Engineer: The target is an SHSP domain-containing protein from Acidobacteriota.

Target sequence: MAFARWDPIRDLLAIQQRLAQFAPGPTGWVPPVDLHETAEQYILIAEVPGLQRDDLEIRLHDGHLVLSGVRREPPVACEQYHRIERGHGSFSRTFHLPLPVDADRIVADLRDGVLTISCPKSDSVSRRIQVK

Starting nanobody: QVQLVESGGGLVQPGGSLRLSCVDSRSEEDIAVANWYRQAPGKERELVAALFETGKELYADSVKGRFTISRDNAKNTVYLQMRDLKPEDTAVYYCNLIAPGDDDGEPWGQGTQVTVSS

The two are predicted to dock like this:
């Protein structure tokens, strides 16, 4: 049996590569998102500060909720940046909804930089079988 | 590996027009957002236009009314039609395509140079 050999230089390089993937740049920002489930619905809550409704698009694809959008750079000309921590650019996040939802009753509310999407389940009530 | 190829740049006089093209070799994947960015010398890269899957269009204020983003699905090509070009539009232009659920940054291509001489 061969053990995987620990290599501190390789591990450091792997960590640096992972950190570089999260470094802020012209693209690469995604909103933080929580997805909640109740008996009646799925509720998605996304922090999207500075975005307007026209900057966002919500779609339902094959049981997945897709949140897409664009975070624009500030239109500021400057001679020098001292610190850049905010990400910008286009993003798309996909969230699996295990139970079917009623697409016609999905609602989205954008308030104070927080987007809330309510997705009522199609089977949110007890089933009954009718004999016809 | 997927490679985006931008083309259509060139030298143009103020008030002129150009049409940039971006061809995506991955053509069979859905596109959630198609984008054009530009970077002028000594400036940061900025978003110029975005096109959502539904056809909704977004533009930077500096180009609104002059530029039009579009997509031809049959040719798997995204366009940026630029009209009434100004010296301030001089930059390297890059396209960027985001698939649904794709939230990582993609490497930038070579871009296409647009030069508007005053």
């Amino acid at each position: 049996m061969a053990f995987a050999r620990w290599d501190p230089i390789r591990d450091l390089l792997a960590i640096q590569q992972r950190l570089a993937q999260f470094a802020p740049g012209p693209t690469g920002w995604v909103p933080p998102v929580d997805l909640h489930e109740t008996a009646e619905q799925y509720i998605l809550i996304a922090e999207v500060p500075g975005l307007q409704r026209d900057d966002l698009e919500i779609r339902l694809h094959d049981g997945h909720l897709v949140l897409s959008g664009v975070r624009r750079e500030p239109p500021v000309a400057c001679e020098q940046y001292h610190r850049i921590e905010r990400g910008h650019g286009s993003f798309s996040r996909t969230f699996h909804l295990p139970l079917p939802v009623d697409a016609d009753r999905i609602v989205a509310d954008l308030r104070d930089g927080v987007l809330t999407i309510s997705c009522p389940k199609s089977d949110s009530v007890s089933r009954r079988i009718q004999v016809k | 590996q997927v490679q985006l190829v931008e083309s259509g740049g060139g030298l143009v006089q103020p008030g002129g027009s150009l049409r940039l093209s971006c061809v995506d070799s991955r053509s069979e994947e859905d596109i959630a957002v198609a984008n054009w960015y530009r970077q002028a010398p000594g400036k940061e890269r900025e978003l110029v236009a975005a096109l959502f899957e539904t056809g909704k269009e977004l533009y930077a204020d500096s180009v609104k009314g002059r530029f039009t983003i579009s997509r031809d699905n049959a040719k798997n090509t995204v366009y940026l039609q630029m009209r009434d070009l100004k010296p301030e539009d001089t930059a390297v232009y890059y396209c960027n395509l985001i698939a649904p659920g794709d939230d990582d940054g993609e490497p930038w291509g070579q871009g296409t140079q647009v030069t508007v001489s005053s």

Analyst: Structures and binding changes alike are computed and scored, not measured in the lab.

Engineer: Numbering each chain sequentially, how does the binder fare with p.Lys56Arg in CDR2 and p.Asp104Gly in CDR3?

Analyst: It is predicted to bind better and becomes the running best. Arg56 keeps lysine's hydrogen bonds to the backbone of target Asp54 and Leu56, and adds a salt bridge to target Glu57. Gly104 only grazes the target, where aspartate had no steady contact. The bridge may help, but the two substitutions aren't separated.

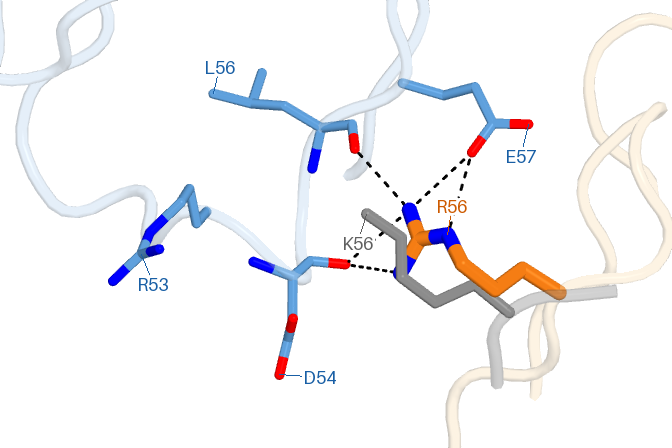
p.Lys56Arg near target Asp54, Leu56 and Glu57, with the old side chain gray, the new one orange and target residues blue. The close-ups each come from a single predicted structure, whose polar contacts are dashed; the text follows the consensus of the predictions, so the two can differ.

Engineer: What about p.Thr54Ile in CDR2 with p.Asp103Asn in CDR3?

Analyst: Predicted binding is about the same, so neither is kept. Asn103 gains a hydrogen bond to target Arg93. However, isoleucine lacks the hydroxyl that bonded to target Glu57, and binder Arg56 loses its salt bridge, so gains and losses may cancel.

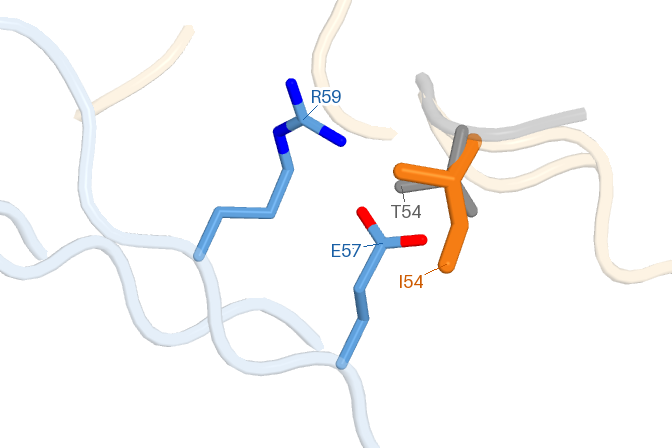
p.Thr54Ile beside target Glu57 and Arg59.

Engineer: And p.Val33Leu in CDR1 with p.Pro100Leu in CDR3?

Analyst: This variant is superior by the score, and both carry forward. Leu33 rests against target Ser90, as valine did. Leu100 reaches target His61 and Val66, whereas proline hardly met the target. Added nonpolar contact is a plausible reason, though either leucine could be responsible.

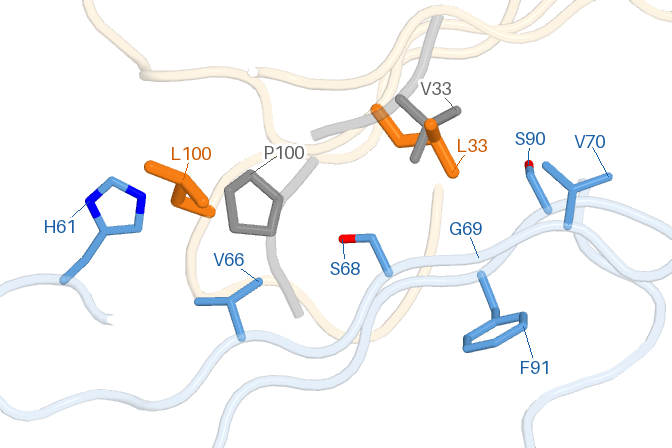
p.Val33Leu and p.Pro100Leu with target His61, Val66, Ser90 and Phe91.

Engineer: How about p.Phe52Glu in CDR2 and p.Gly105Leu in CDR3?

Analyst: The pair is predicted to bind far worse and is dropped. Phe52 lay against target Glu57, Ser68 and Gly69, while Gly105 only skimmed the target. The variant can't be placed reliably, so its contacts are unknown. Trading a ring for a negative charge near target Glu57 may be costly.

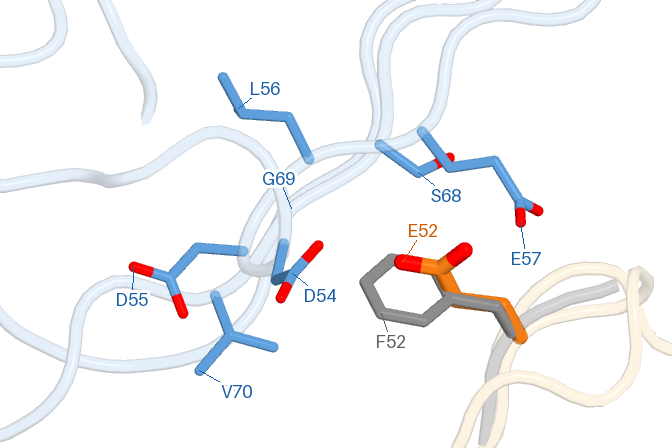
p.Phe52Glu overlaid on the earlier design's pose, near target Glu57, Ser68 and Gly69.

Engineer: What does p.Ile98Asn in CDR3 do alone?

Analyst: The score is essentially level, and the running best stands. Isoleucine touched target Phe91 and Ser92. Asparagine keeps the latter contact and hydrogen-bonds to target Ser90, suggesting that this serine-rich patch accepts either chemistry.

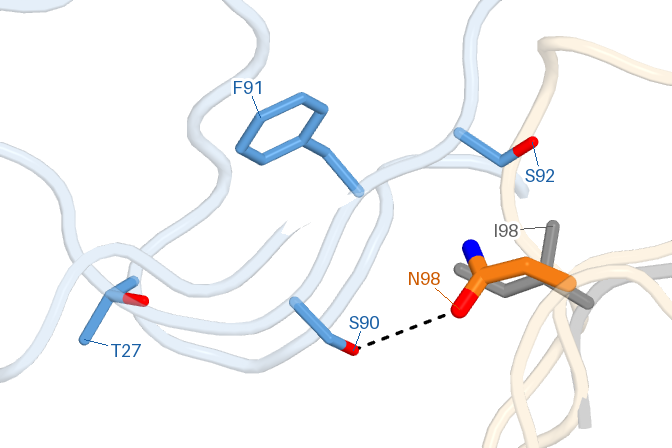
p.Ile98Asn beside target Ser90, Phe91 and Ser92.

Engineer: And p.Asn96Asp with p.Gly101Asp, both in CDR3?

Analyst: That variant is inferior by the score and is set aside. Asp96 loosens asparagine's contact with target Pro26, and Asp101 loses glycine's backbone hydrogen bond to target Thr94. Binder Asp103 loses its bond to that threonine too. Two more negative charges may unsettle an already acidic loop.

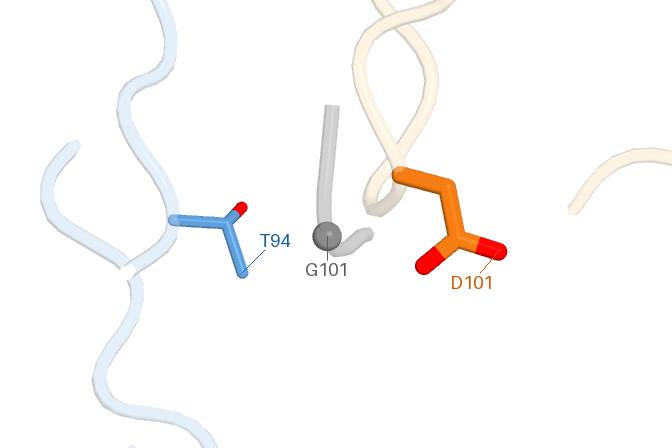
p.Gly101Asp near target Thr94.

Engineer: What happens with p.Ala32Thr in CDR1, p.Leu58His in CDR2 and p.Ile98Asn?

Analyst: This combination is predicted to bind better, and all three join the running best. Where alanine made only glancing contact, Thr32 meets target Val66 and hydrogen-bonds to target Ser92, suiting its methyl and hydroxyl groups. His58 retains leucine's contacts with target Val70 and Arg72. Asn98 still touches target Ser92 and was neutral alone, so the gain probably involves the other substitutions.

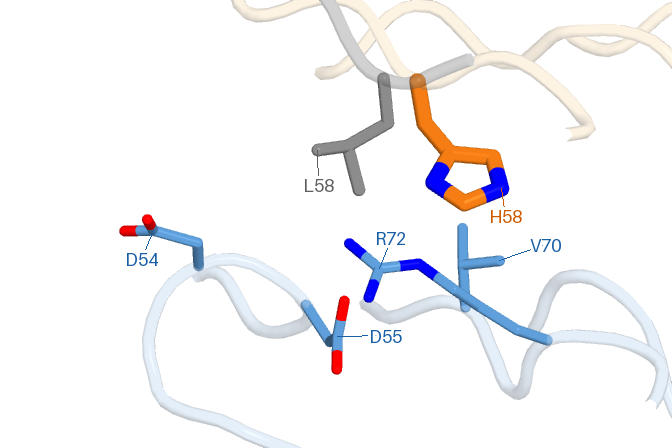
p.Leu58His beside target Val70 and Arg72.

Engineer: How do p.Phe52Tyr, p.Thr54Ile and p.Arg56Gln fare together in CDR2?

Analyst: They are far inferior by the score, and none is kept. The binder shifts, with Tyr52 hydrogen-bonding to the backbone of target Asp55 and Val70. Ile54 loses threonine's side-chain bond to target Glu57, and Gln56 holds none of arginine's contacts. Tyrosine's new bonds apparently don't compensate, though no single substitution can be blamed.

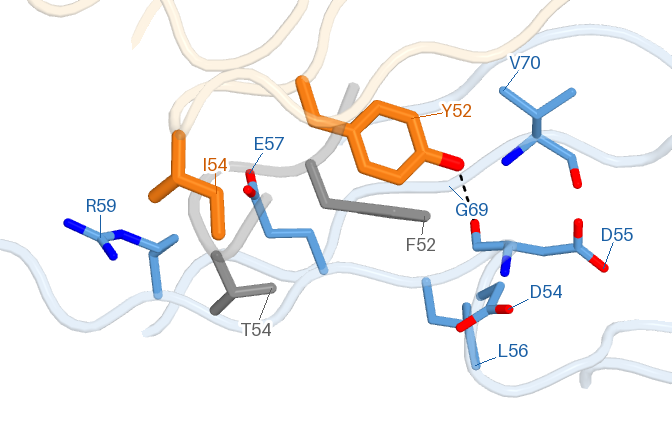
p.Phe52Tyr and p.Thr54Ile with target Asp55, Glu57, Arg59 and Val70.

Engineer: What about p.Leu33Phe with p.Phe52Asn?

Analyst: Predicted binding is much worse, so both are discarded. Leu33 sat against target Ser90 and Phe91, and Phe52 covered target Ser68 and Gly69. No dependable arrangement emerges for the variant. Crowding at binder position 33, loss of the ring at 52, or both could be the cause.

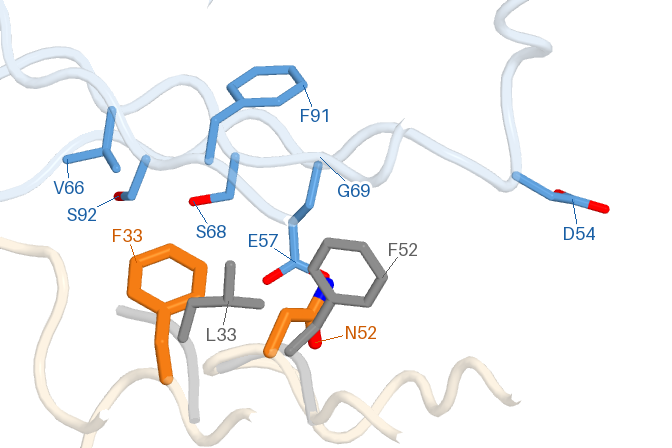
p.Leu33Phe and p.Phe52Asn overlaid on the earlier design's pose, near target Ser68, Gly69 and Phe91.

Engineer: And p.Arg56Tyr by itself?

Analyst: It is predicted to bind far worse, so arginine stays. Tyrosine only brushes the target, giving up the bonds to the backbone of target Asp54 and Leu56 and the bridge to target Glu57. This acidic patch seems to need a long, positively charged hydrogen-bond donor.

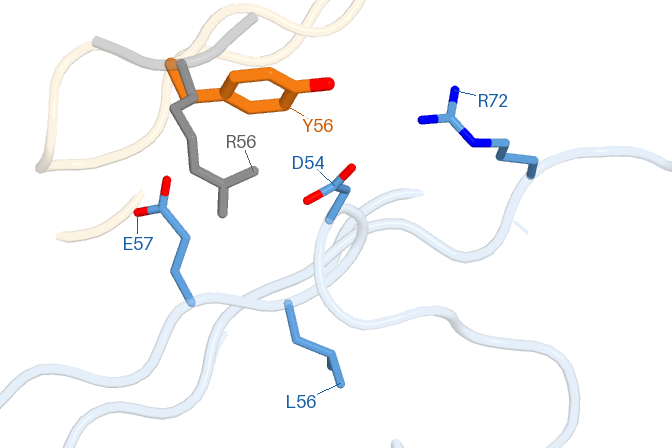
p.Arg56Tyr near target Asp54, Leu56, Glu57 and Arg72.

Engineer: What does p.Asp30Ile in CDR1 do?

Analyst: By the score it is superior, and it becomes the running best. Aspartate had no lasting contact, while isoleucine settles against target His61. Binder Leu100 also touches that histidine, so more nonpolar cover for its ring probably explains the gain.

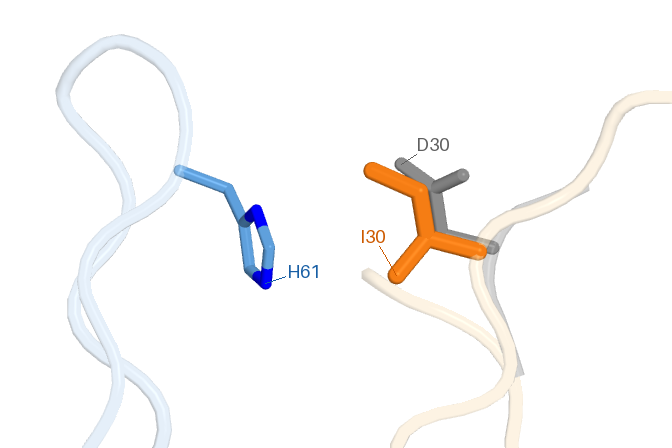
p.Asp30Ile beside target His61.

Engineer: How about p.Leu33Ser?

Analyst: The variant is far inferior by the score and is dropped. Its placement is too uncertain to read contacts from. Small, polar serine presumably can't fill the space leucine occupied against target Ser90 and Phe91.

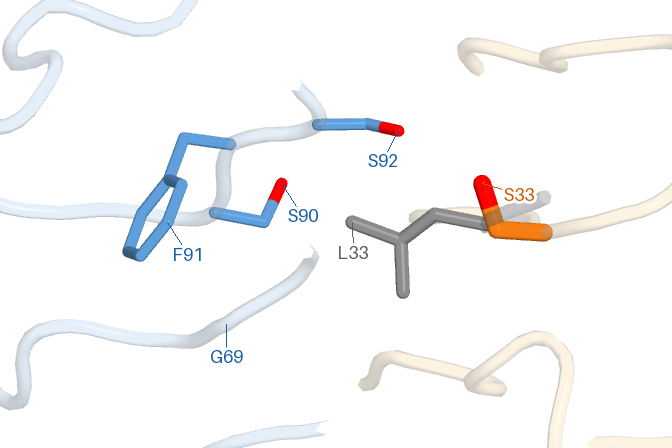
p.Leu33Ser overlaid on the earlier design's pose, near target Ser90 and Phe91.

Engineer: And p.Arg56Lys, p.Leu100Asn and p.Asp103Val together?

Analyst: That variant is predicted to bind much worse, and none carries forward. Lys56 keeps the bonds to the target's backbone but loses the bridge to target Glu57. Asn100 scarcely reaches target His61, where leucine rested. Val103 touches target Val30, giving up aspartate's bridge to target Arg93 and bond to target Thr94. Any of these losses could contribute.

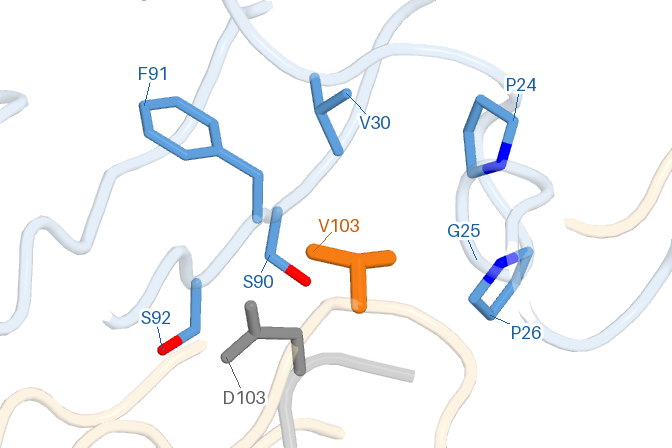
p.Asp103Val with target Pro26, Val30 and Phe91.

Engineer: What happens with p.Leu33Met?

Analyst: Predicted binding hardly changes, and leucine stays. Methionine leans on target Ser68 instead of Ser90 and Phe91. A flexible nonpolar side chain of similar size appears to serve about as well.

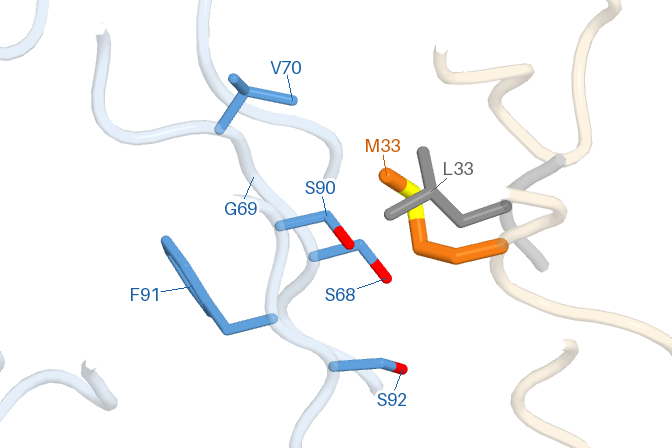
p.Leu33Met among target Ser68, Ser90 and Phe91.

Engineer: How does p.Glu53Gln in CDR2 fare?

Analyst: It is inferior by the score and isn't kept. Glutamate formed a salt bridge with target Arg59 and a hydrogen bond with target His61. Glutamine retains only the backbone bond to target Glu57. The negative charge seems worth having, despite sitting near that acidic residue.

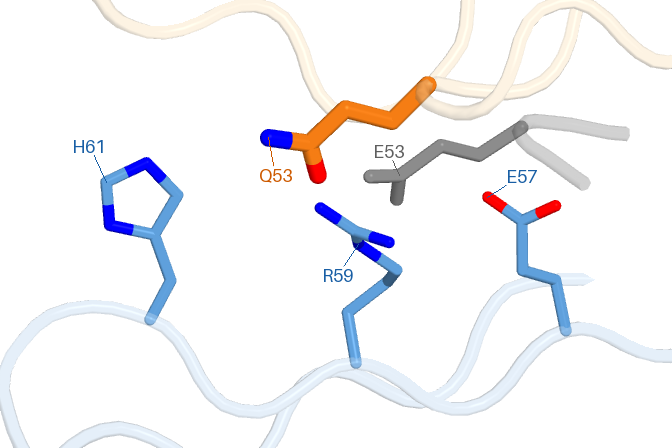
p.Glu53Gln beside target Glu57, Arg59 and His61.

Engineer: What about p.Leu33Gln with p.Glu53Thr?

Analyst: The pair is predicted to bind far worse, so the running best stands. Gln33 exchanges leucine's packing for a hydrogen bond to the backbone of target Gly69. Thr53 bonds to target Glu57 but can't form the salt bridge to target Arg59, and binder Arg56 loses its own bridge. The new bonds seem poor replacements.

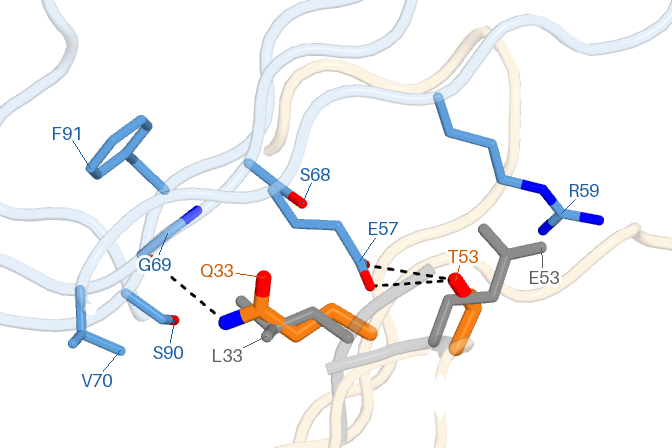
p.Leu33Gln and p.Glu53Thr with target Glu57, Arg59, Gly69 and Ser90.

Engineer: And p.Tyr59Phe in CDR2?

Analyst: It scores about the same, so tyrosine stays. Either ring only grazes target Arg72, suggesting that the hydroxyl contributes little.

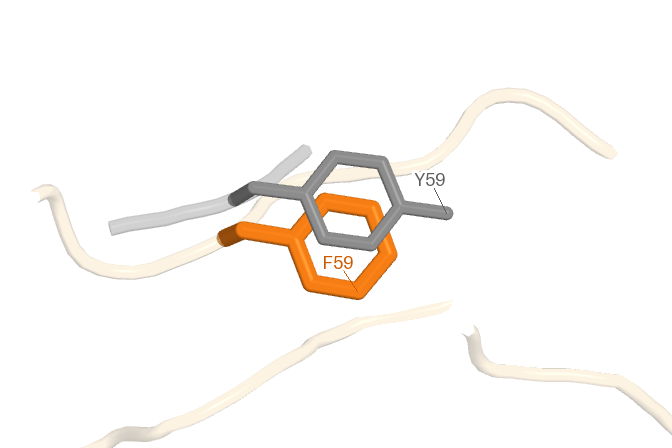
p.Tyr59Phe, with no target residue close enough to be drawn.

Engineer: Which design is best overall?

Analyst: The one carrying p.Asp30Ile, p.Ala32Thr, p.Val33Leu, p.Lys56Arg, p.Leu58His, p.Ile98Asn, p.Pro100Leu and p.Asp104Gly. It is predicted to bind far better than the start, and its interface is modelled with confidence.

Final sequence: QVQLVESGGGLVQPGGSLRLSCVDSRSEEIITLANWYRQAPGKERELVAALFETGREHYADSVKGRFTISRDNAKNTVYLQMRDLKPEDTAVYYCNLNALGDDGGEPWGQGTQVTVSS

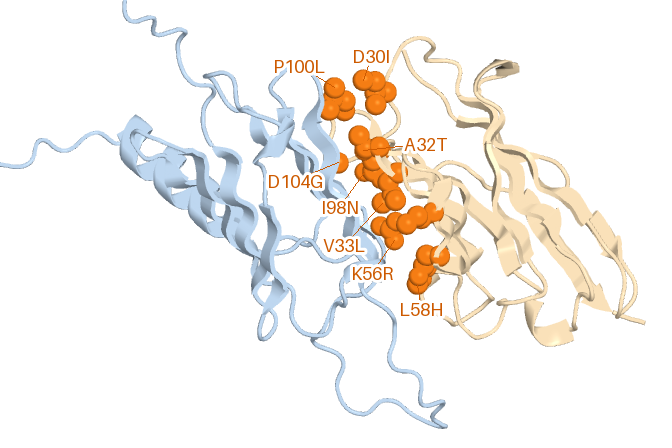
The final complex, with the target pale blue, the binder pale orange and side chains that differ from the start as orange spheres.

Engineer: What does this target want from a binder?

Analyst: The predictions favor matched charges in CDR2: Arg56 for target Glu57 and the neighboring backbone, and Glu53 for target Arg59 and His61. In CDR1, they favor a medium-sized nonpolar side chain at 33, leucine or methionine, and Ile30 against target His61. Single substitutions support each of these.

Less directly, combined substitutions support keeping binder Phe52 over target Ser68 and Gly69, Thr32 bonded to target Ser92, Leu100 on target His61, Gly101 at target Thr94 and Asp103 paired with target Arg93. Binder positions 59 and 98 look more tolerant.

The predictions argue against removing the binder's salt bridges, putting polar side chains at 33, or swapping Phe52 for a smaller polar residue, and probably against adding acids at 96 and 101. New hydrogen bonds shouldn't be expected to make up for lost packing and charge pairing at the main contacts.